# Mutations in a minibinder against an inhibitor of the KinA sporulation pathway

The target is the inhibitor of KinA sporulation pathway (a predicted exonuclease) from the Terrabacteria group.

Target sequence: MRFIIVDLEATCRESGMPREEMEIIEIGAVELLSPIAEPTREFSRFVRPTLNPELSAFCTQLTGISQRDVDRAEGFSTVFPAFLDWIGPEPYTLCSWGAYDLTQFLQDLARHGLTPPPAFNATRHLNLKKRFADKLGTRPLGMATALRHVGLPLLGRHHRGIDDAYNIAALARLIL

Starting binder sequence: QSFFKFDKEAEKKFWKLRKFYREGKKEEFKELLKTFTKEQLEEMNDNFPPGYADAFFDYIDETLR

Predicted starting complex, target first:
């Protein structure tokens, strides 16, 4: 069983915003062919938002994703099928650090009239935050705190989907 | 079953809680935090948008200790 470890970035405002108005702006993912494998492939794409096409300063500062990055990007109805093509036809488990990424995918899929693939379901999705907490006997920890807990470095830019996908993969190999 | 069961009333309180955190209002933060059930805090931790979660949830954990 291979694992697709995903991390999303979405539109956001410092004071918060309605969750139904948040839109994916980056899909970052890596593939693990087995629980102990190093990542074999990566997917990294920006996504152009439609409801709130202008990024807040907070969002840009947090993620490092610029207005130009999203303005040049294709929309979700193009990028998501490309993500599925990258995943390919072989069976997989969709994984993320927490439940948020699945919920955000389902919201964006619904907004764009796309059918969720079978693996994009709460019963099939693997919540690595919960699994880590259960295996190590901790409270649910944020990704960066979990890395410190096990003595692993935080690599790349935190809050960029692709960099965080690699960091999550390093944690996943300890608990899968 | 639906993908997310996040309580809208609890969500409003969480945004207020985060506002107190950003403003450094430690006592207001502590008092509001007491109004959450353990289940609400766990659901929020698991489903809170990624950009808001890191140090904020560490601060919640430290405040609850």

All structures and effects described here are computed, and none rests on a binding measurement.

## Helix 1, helix 3 and the C-terminal end

Step 1 gives the starting binder tyrosine in place of Trp15 and phenylalanine in place of Arg65. The pair is predicted to impair binding severely and is dropped. Originally, Trp15 in helix 1 rests against the target's Gly16, and the terminal Arg65 lies near the like charge of the target's Arg139. The variant has no reliable pose, so its contacts cannot show which mutation is responsible.

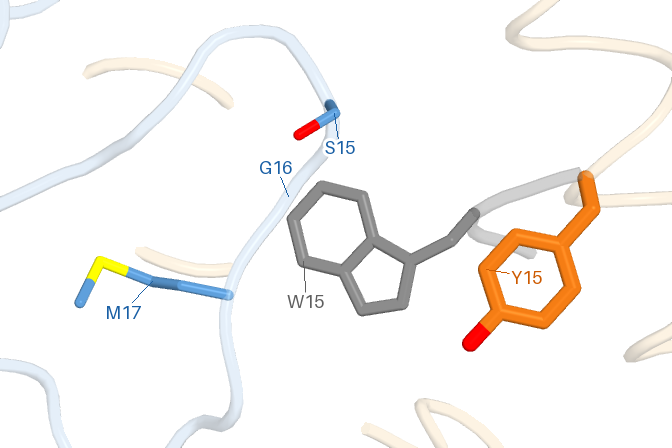
Tyrosine in place of binder Trp15 near target Ser15, Gly16 and Met17, with the old side chain in gray, the new one in orange and the target's residues in blue. Only one of the repeated predictions is pictured each time, with dashes for its possible hydrogen bonds; the discussion ignores those that don't recur across predictions.

Step 2 tries tyrosine in place of Asn47, in helix 3 of the binder. The modelled interface deteriorates sharply, and the starting design remains the current lead. Asn47 only grazes the target's Ala99, Tyr100 and Thr103, yet with tyrosine the binder cannot be placed with confidence. A large ring may simply not fit here.

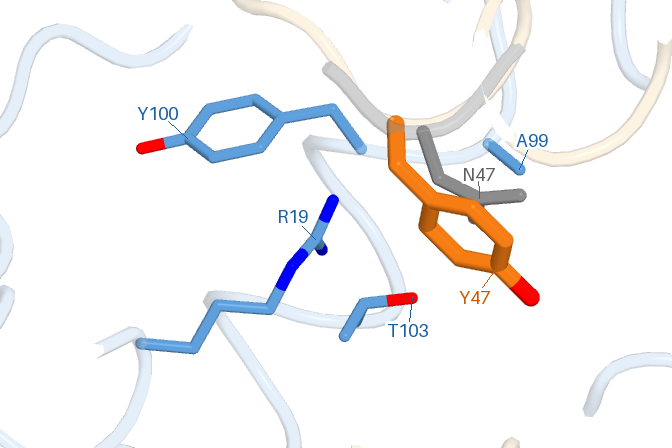
Tyrosine in place of binder Asn47, with target Arg19, Ala99, Tyr100 and Thr103.

In step 3, tyrosine in place of Asp61 in helix 4 is predicted to improve binding, and the variant becomes the current lead. The aspartate's salt bridge to the target's Arg139 is lost, but the tyrosine still lies against that residue, plausibly because an aromatic ring suits arginine's flat, charged end. Contacts also appear far from the mutation: the binder's Lys8 pairs with target Glu20, and the binder's Glu11 hydrogen-bonds to the backbone of target Arg19, although it also nears the like charge of Glu20.

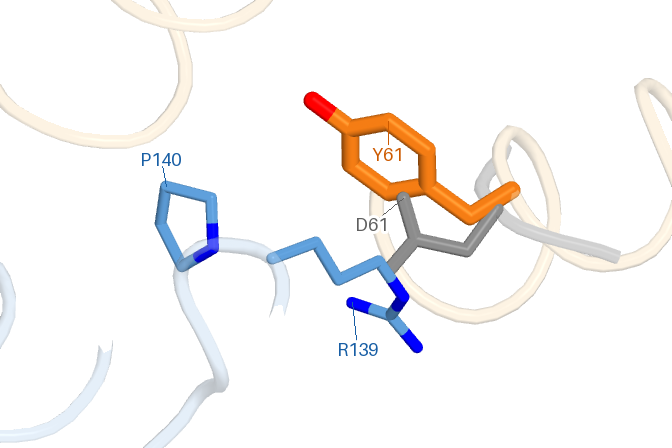
Tyrosine in place of binder Asp61, with target Arg139 and Pro140.

Step 4 combines aspartate in place of Pro49 with aspartate in place of Tyr61. This is computed to be highly unfavorable, and neither is kept. No dependable pose remains. Because the mutation at 61 merely restores the starting residue, suspicion falls on position 49. The proline sits in the loop before helix 4, against the target's Met22 and Tyr100, and a flexible, charged replacement probably suits neither the loop nor that largely nonpolar patch.

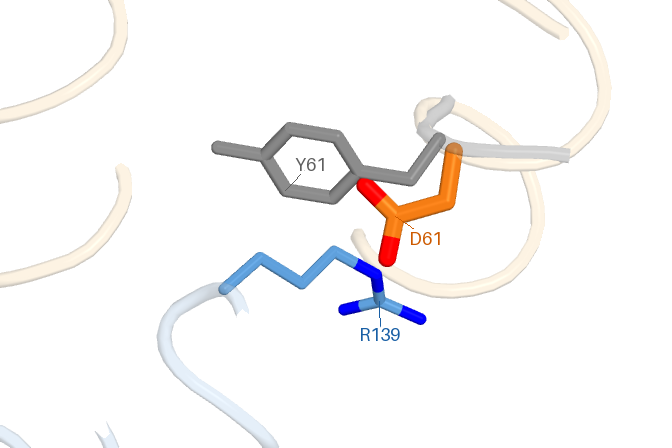
Aspartate in place of binder Tyr61 beside target Arg139, with the variant laid onto the earlier design's pose.

## The N-terminal loop and the flanking helices

Step 5 introduces tyrosine in place of Phe4, tryptophan in place of Arg18 and valine in place of Gly51. The modelled interface improves, and all three enter the current lead. Tyr4 reaches the target's Arg19 and Thr103, whereas the phenylalanine had no consistent partner. Trp18 preserves a hydrogen bond to the backbone of target Glu14. Gly51 hardly met the target, but valine nestles against its Cys12, Phe58 and Leu62, while the binder's Tyr52 loses its packing with target Arg13. Filling that hydrophobic patch is a likely benefit, though no mutation is tested alone.

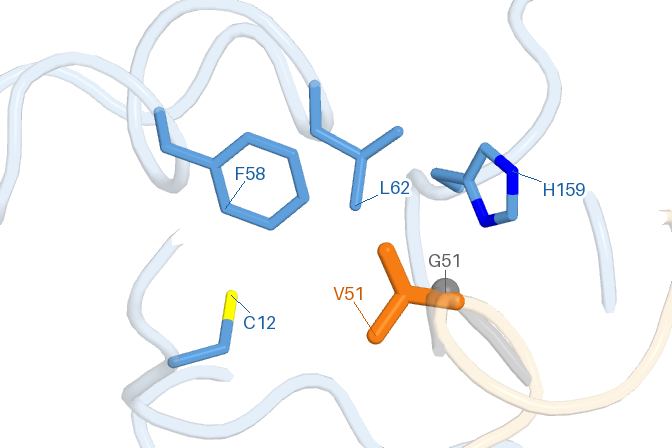
Valine in place of binder Gly51, with target Cys12, Phe58, Leu62 and His159.

Step 6 brings arginine in place of Lys8, asparagine in place of Trp18, tyrosine in place of Asn45 and asparagine in place of Asp58. The set is predicted to impair binding greatly and is discarded. Arg8 keeps the salt bridge to target Glu20, and Tyr45 adds contacts with target Pro140 and Gly142. However, Asn18 no longer holds the backbone of target Glu14, and the neutral Asn58 gives up both a salt bridge to target Arg139 and a hydrogen bond to target Thr145. These losses may outweigh the gains.

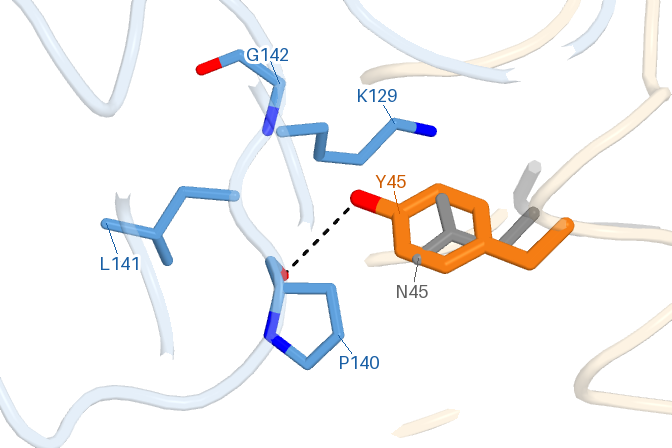
Tyrosine in place of binder Asn45, with target Lys129, Pro140, Leu141 and Gly142.

Step 7 tests tyrosine in place of Trp15 by itself. Predicted binding is essentially unchanged, and the current lead keeps tryptophan. Either ring covers the target's Gly16 and Met17 and hydrogen-bonds to the Met17 backbone. This casts suspicion on Phe65 in step 1, although the surrounding sequence has changed since then.

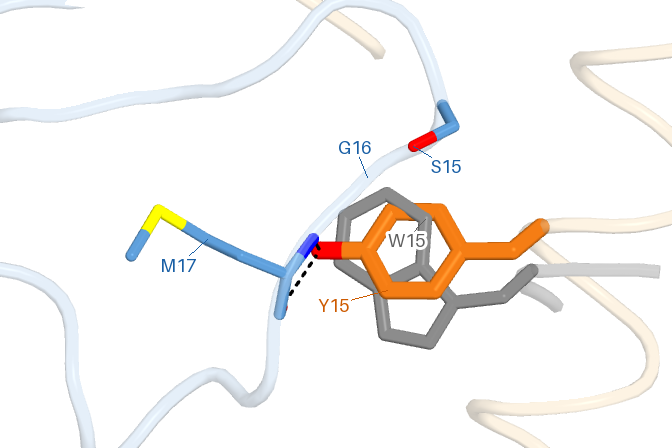
Tyrosine in place of binder Trp15, with target Ser15, Gly16 and Met17.

With tyrosine in place of Phe3, in step 8, the modelled interface holds about level, and the mutation is not adopted. Both residues reach from the binder's N-terminal loop to the target's Leu106 and Gln107. Tyrosine also touches target Ala110, without evident benefit.

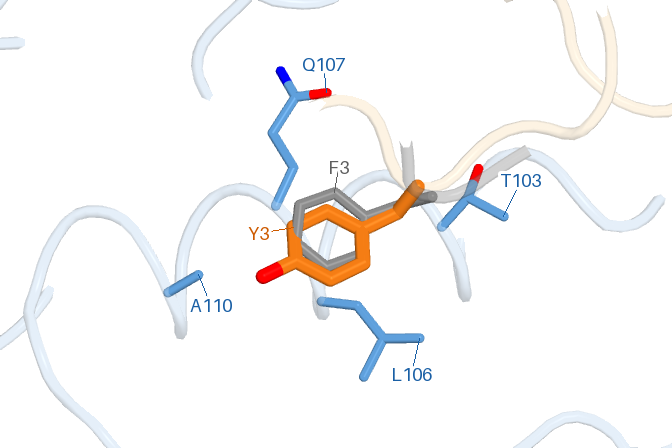
Tyrosine in place of binder Phe3, with target Thr103, Leu106, Gln107 and Ala110.

Step 9 uses leucine in place of Glu11, lysine in place of Trp18, glutamate in place of Asn45 and glutamate in place of Tyr61. The combination is computed to be strongly unfavorable and is set aside. In the current lead, these positions engage the target's Arg19, Glu14, Lys129 and Arg139, respectively. Three of the replacements offer the opposite charge to their partner, yet the variant finds no trustworthy pose. Matching charges is apparently not enough, but the cause cannot be assigned.

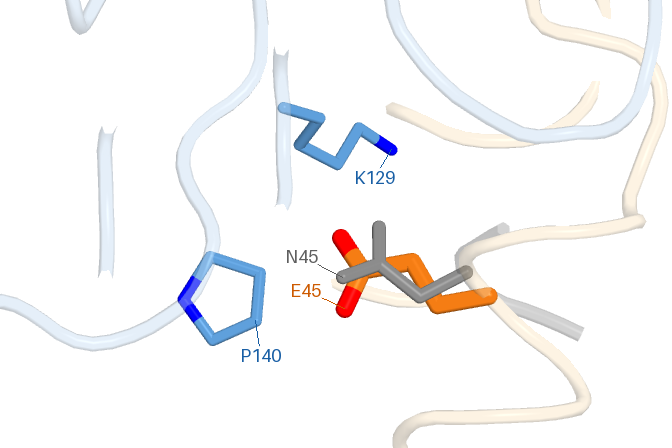
Glutamate in place of binder Asn45, with target Lys129 and Pro140.

Step 10 joins tyrosine in place of Phe3 with arginine in place of Lys19 and glutamine in place of Glu23. Together they are predicted to improve binding, and they pass into the current lead. Tyr3 again extends to target Ala110, and position 23 stays clear of the target. Unlike the lysine, the binder's new Arg19 lies against target Ser15 and hydrogen-bonds to its backbone. Since Tyr3 alone made little difference, this bond is an attractive explanation, though the arginine is not isolated.

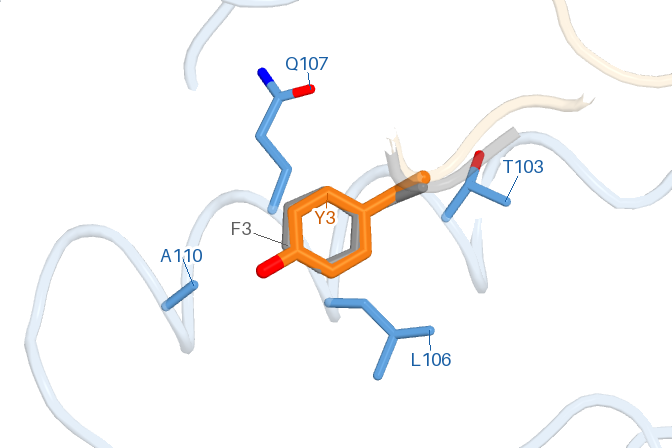
Tyrosine in place of binder Phe3, shown with target Thr103, Leu106, Gln107 and Ala110.

## Helix 4 and the segment leading into it

Step 11 makes three mutations: tyrosine in place of Trp15, phenylalanine in place of Glu43 and glutamine in place of Phe48. The modelled interface deteriorates, so the current lead stands. Tyr15 retains the tryptophan's contacts, position 43 has no regular partner, and either residue at 48 only brushes target Tyr100. Elsewhere the binder shifts: its Tyr4 leaves target Arg19 for Leu102 and Ala122, and its Arg19 stops packing against target Ser15. The direct contacts explain little, but Phe48 may help support the loop that carries Pro49.

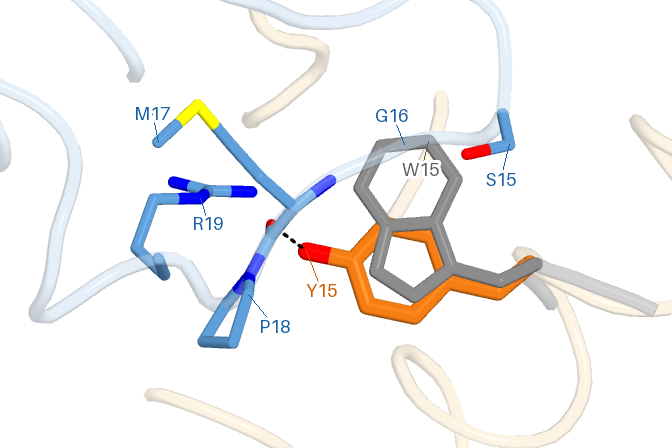
Tyrosine in place of binder Trp15, with target Ser15, Gly16, Met17, Pro18 and Arg19.

In step 12, the binder receives aspartate in place of Glu11, methionine in place of Val51 and glutamate in place of Asp54. The computed effect is roughly neutral, and none is retained. Asp11 trades a hydrogen bond to the backbone of target Arg19 for a salt bridge with that residue. Met51 keeps the target's Cys12 and Leu62 and swaps Phe58 for Glu9, Ala10 and Met22. Glu54 moves from target Gly142 to Ala144 and hydrogen-bonds to target His158. The binder's Lys8 meanwhile loses its salt bridge, and the gains and losses may cancel.

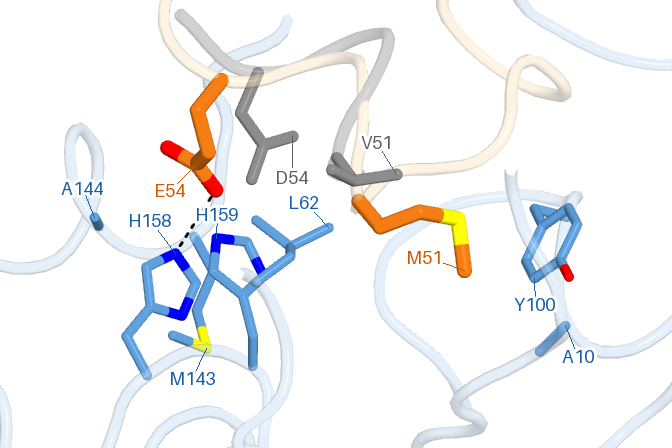
Methionine in place of binder Val51 and glutamate in place of binder Asp54, with target Ala10, Leu62, Tyr100, Met143, Ala144, His158 and His159.

Step 13 places threonine in place of Ala53 and lysine in place of Tyr59, both in helix 4. The pair is computed to be favorable and joins the current lead. Thr53 only skims the target's Lys129, and neither residue at 59 engages the target. The binder's Val51 exchanges target Phe58 for His159, and its Glu11 moves away from the like charge of target Glu20. A subtle repositioning is possible, but the contacts offer no clear reason for the gain.

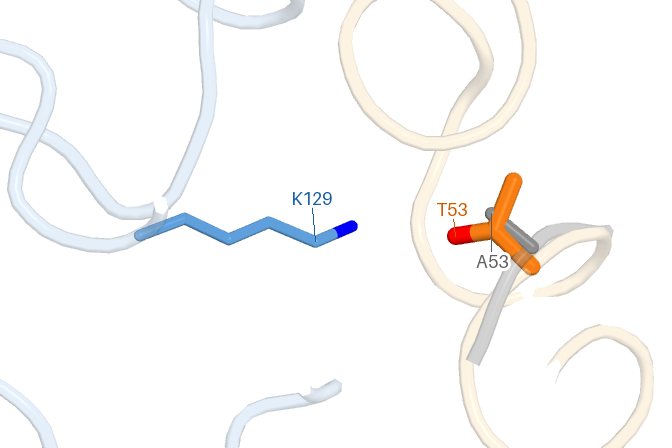
Threonine in place of binder Ala53, with target Lys129.

Step 14 tests isoleucine in place of Tyr4, serine in place of Phe48 and tyrosine in place of Pro50. The modelled interface deteriorates markedly, and the variant is abandoned. Ile4 meets the target's Thr103 and Gln107 instead of Arg19, and Ser48 makes only glancing contact. Where Pro50 rested on target Tyr100, tyrosine also reaches the target's Glu9, Ala10, Leu62 and Thr63, with hydrogen bonds to Glu9 and the Ala10 backbone. These additions do not save the design. Proline suits the first turn of a helix, and replacing it along with Phe48 may unsettle this segment.

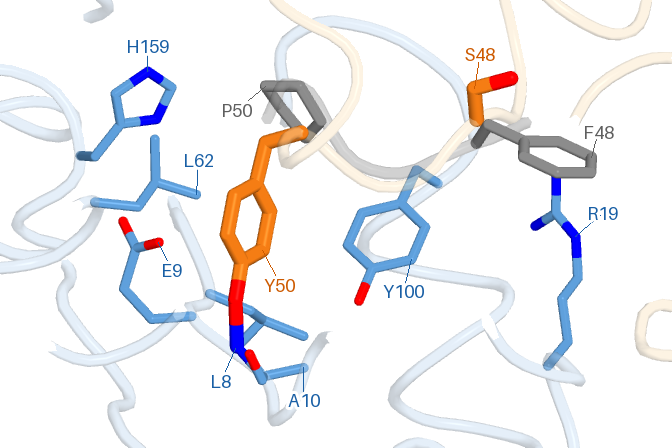
Tyrosine in place of binder Pro50 and serine in place of binder Phe48, with target Leu8, Glu9, Ala10, Arg19, Leu62, Tyr100 and His159.

## Position 47 and the N-terminal region

Valine in place of Asn47, in step 15, leaves predicted binding about the same and is not taken up. The hydrogen bond from this position to target Arg19 uses the binder's backbone, so it survives the mutation. The binder's Asp46 gains a salt bridge to target Lys130, while its Trp15 and Tyr52 lose touch with target Met22. The tolerance of valine fits the idea that the tyrosine in step 2 was too large.

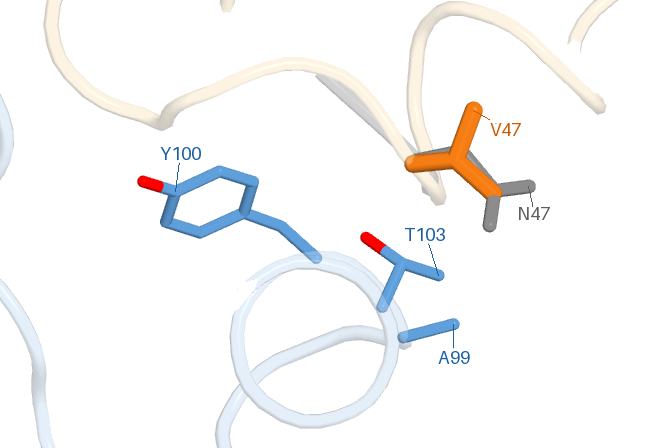
Valine in place of binder Asn47, with target Ala99, Tyr100 and Thr103.

Step 16 combines leucine in place of Phe6, leucine in place of Ala10, tyrosine in place of Trp15 and valine in place of Asn47. The set is predicted to improve binding and becomes part of the current lead. Neither leucine makes a lasting contact with the target. Tyr15 holds the target's Gly16 and Met17 but not Met22, and Val47 loses the backbone bond to target Arg19. The binder's Phe48 now lies against that arginine, and its Asp46 again pairs with target Lys130. Tyr15 and Val47 were each neutral alone, so the gain may come from the leucines acting within the binder, or from the combination.

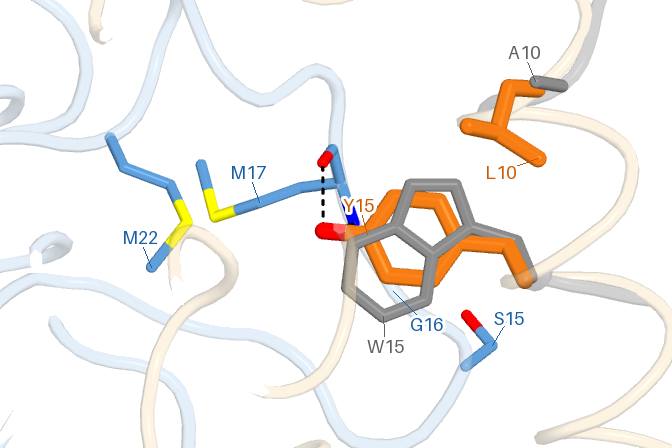
Tyrosine in place of binder Trp15 and leucine in place of binder Ala10, with target Ser15, Gly16, Met17 and Met22.

Step 17 applies glutamine in place of Leu6, aspartate in place of Glu11, isoleucine in place of Val47 and glycine in place of Phe57. These are computed to be very unfavorable and are not carried forward. The variant cannot be positioned reliably. Of the original residues, only Glu11 engages the target substantially, at Arg19, and aspartate there was tolerated in step 12. Losing hydrophobic side chains at 6 and 57, with a flexible glycine in helix 4, could destabilize the binder itself, though this is untested.

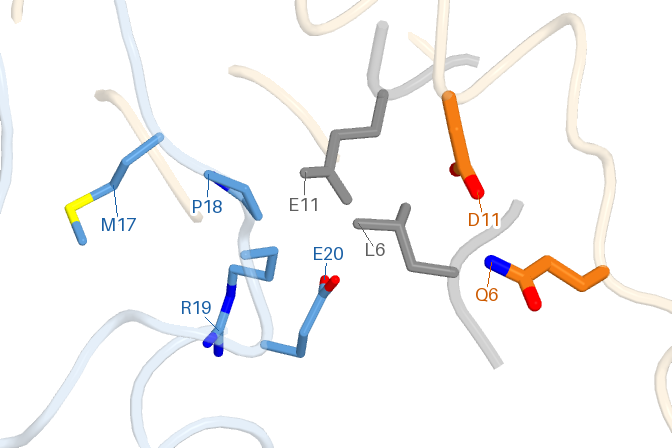
Aspartate in place of binder Glu11 and glutamine in place of binder Leu6, laid onto the earlier design's pose, with target Met17, Pro18, Arg19 and Glu20.

## The interface as a whole

The best design is the one from step 16, which accumulates the mutations of steps 3, 5, 10, 13 and 16. It is predicted to bind far better than the starting design, with a confidently modelled interface.

Final binder sequence: QSYYKLDKELEKKFYKLWRFYRQGKKEEFKELLKTFTKEQLEEMNDVFPPVYTDAFFDKIYETLR

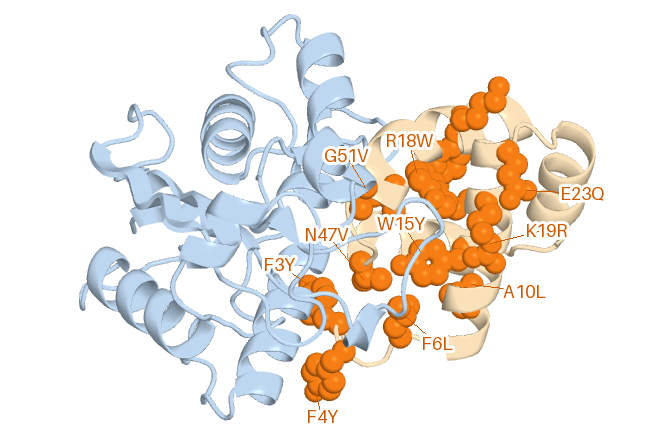
The whole final complex, with the target in pale blue, the binder in pale orange and the side chains that differ from the start as orange spheres.

Along helix 1, the predictions favor side chains that hydrogen-bond to the target's backbone between Glu14 and Arg19. The binder supplies Glu11, tyrosine or tryptophan at 15, Trp18 and Arg19, flanked by salt bridges from its Lys8 to target Glu20 and from its Arg22 to target Glu14.

At the center, they favor a hydrophobic run of Phe48, Pro49, Pro50, Val51 and Tyr52, which covers the target's Cys12, Arg19, Met22, Phe58, Leu62 and Tyr100. Just before it, the binder's Asn45 bonds to target Lys129, and its Asp46 to target Ala99, Tyr100, Asn127 and Lys130. Along helix 4, acidic binder residues at 54 and 58 suit the target's basic Lys129, Arg139 and Arg148, while position 61 does better with tyrosine than with aspartate.

The predictions argue against a bulky ring at binder position 47 and a charge at 49. With less certainty, because these mutations came in groups, they also discourage replacing Phe48 or Pro50, neutralizing Asp58 and putting glycine at 57. Extra contacts alone do not ensure a better modelled interface.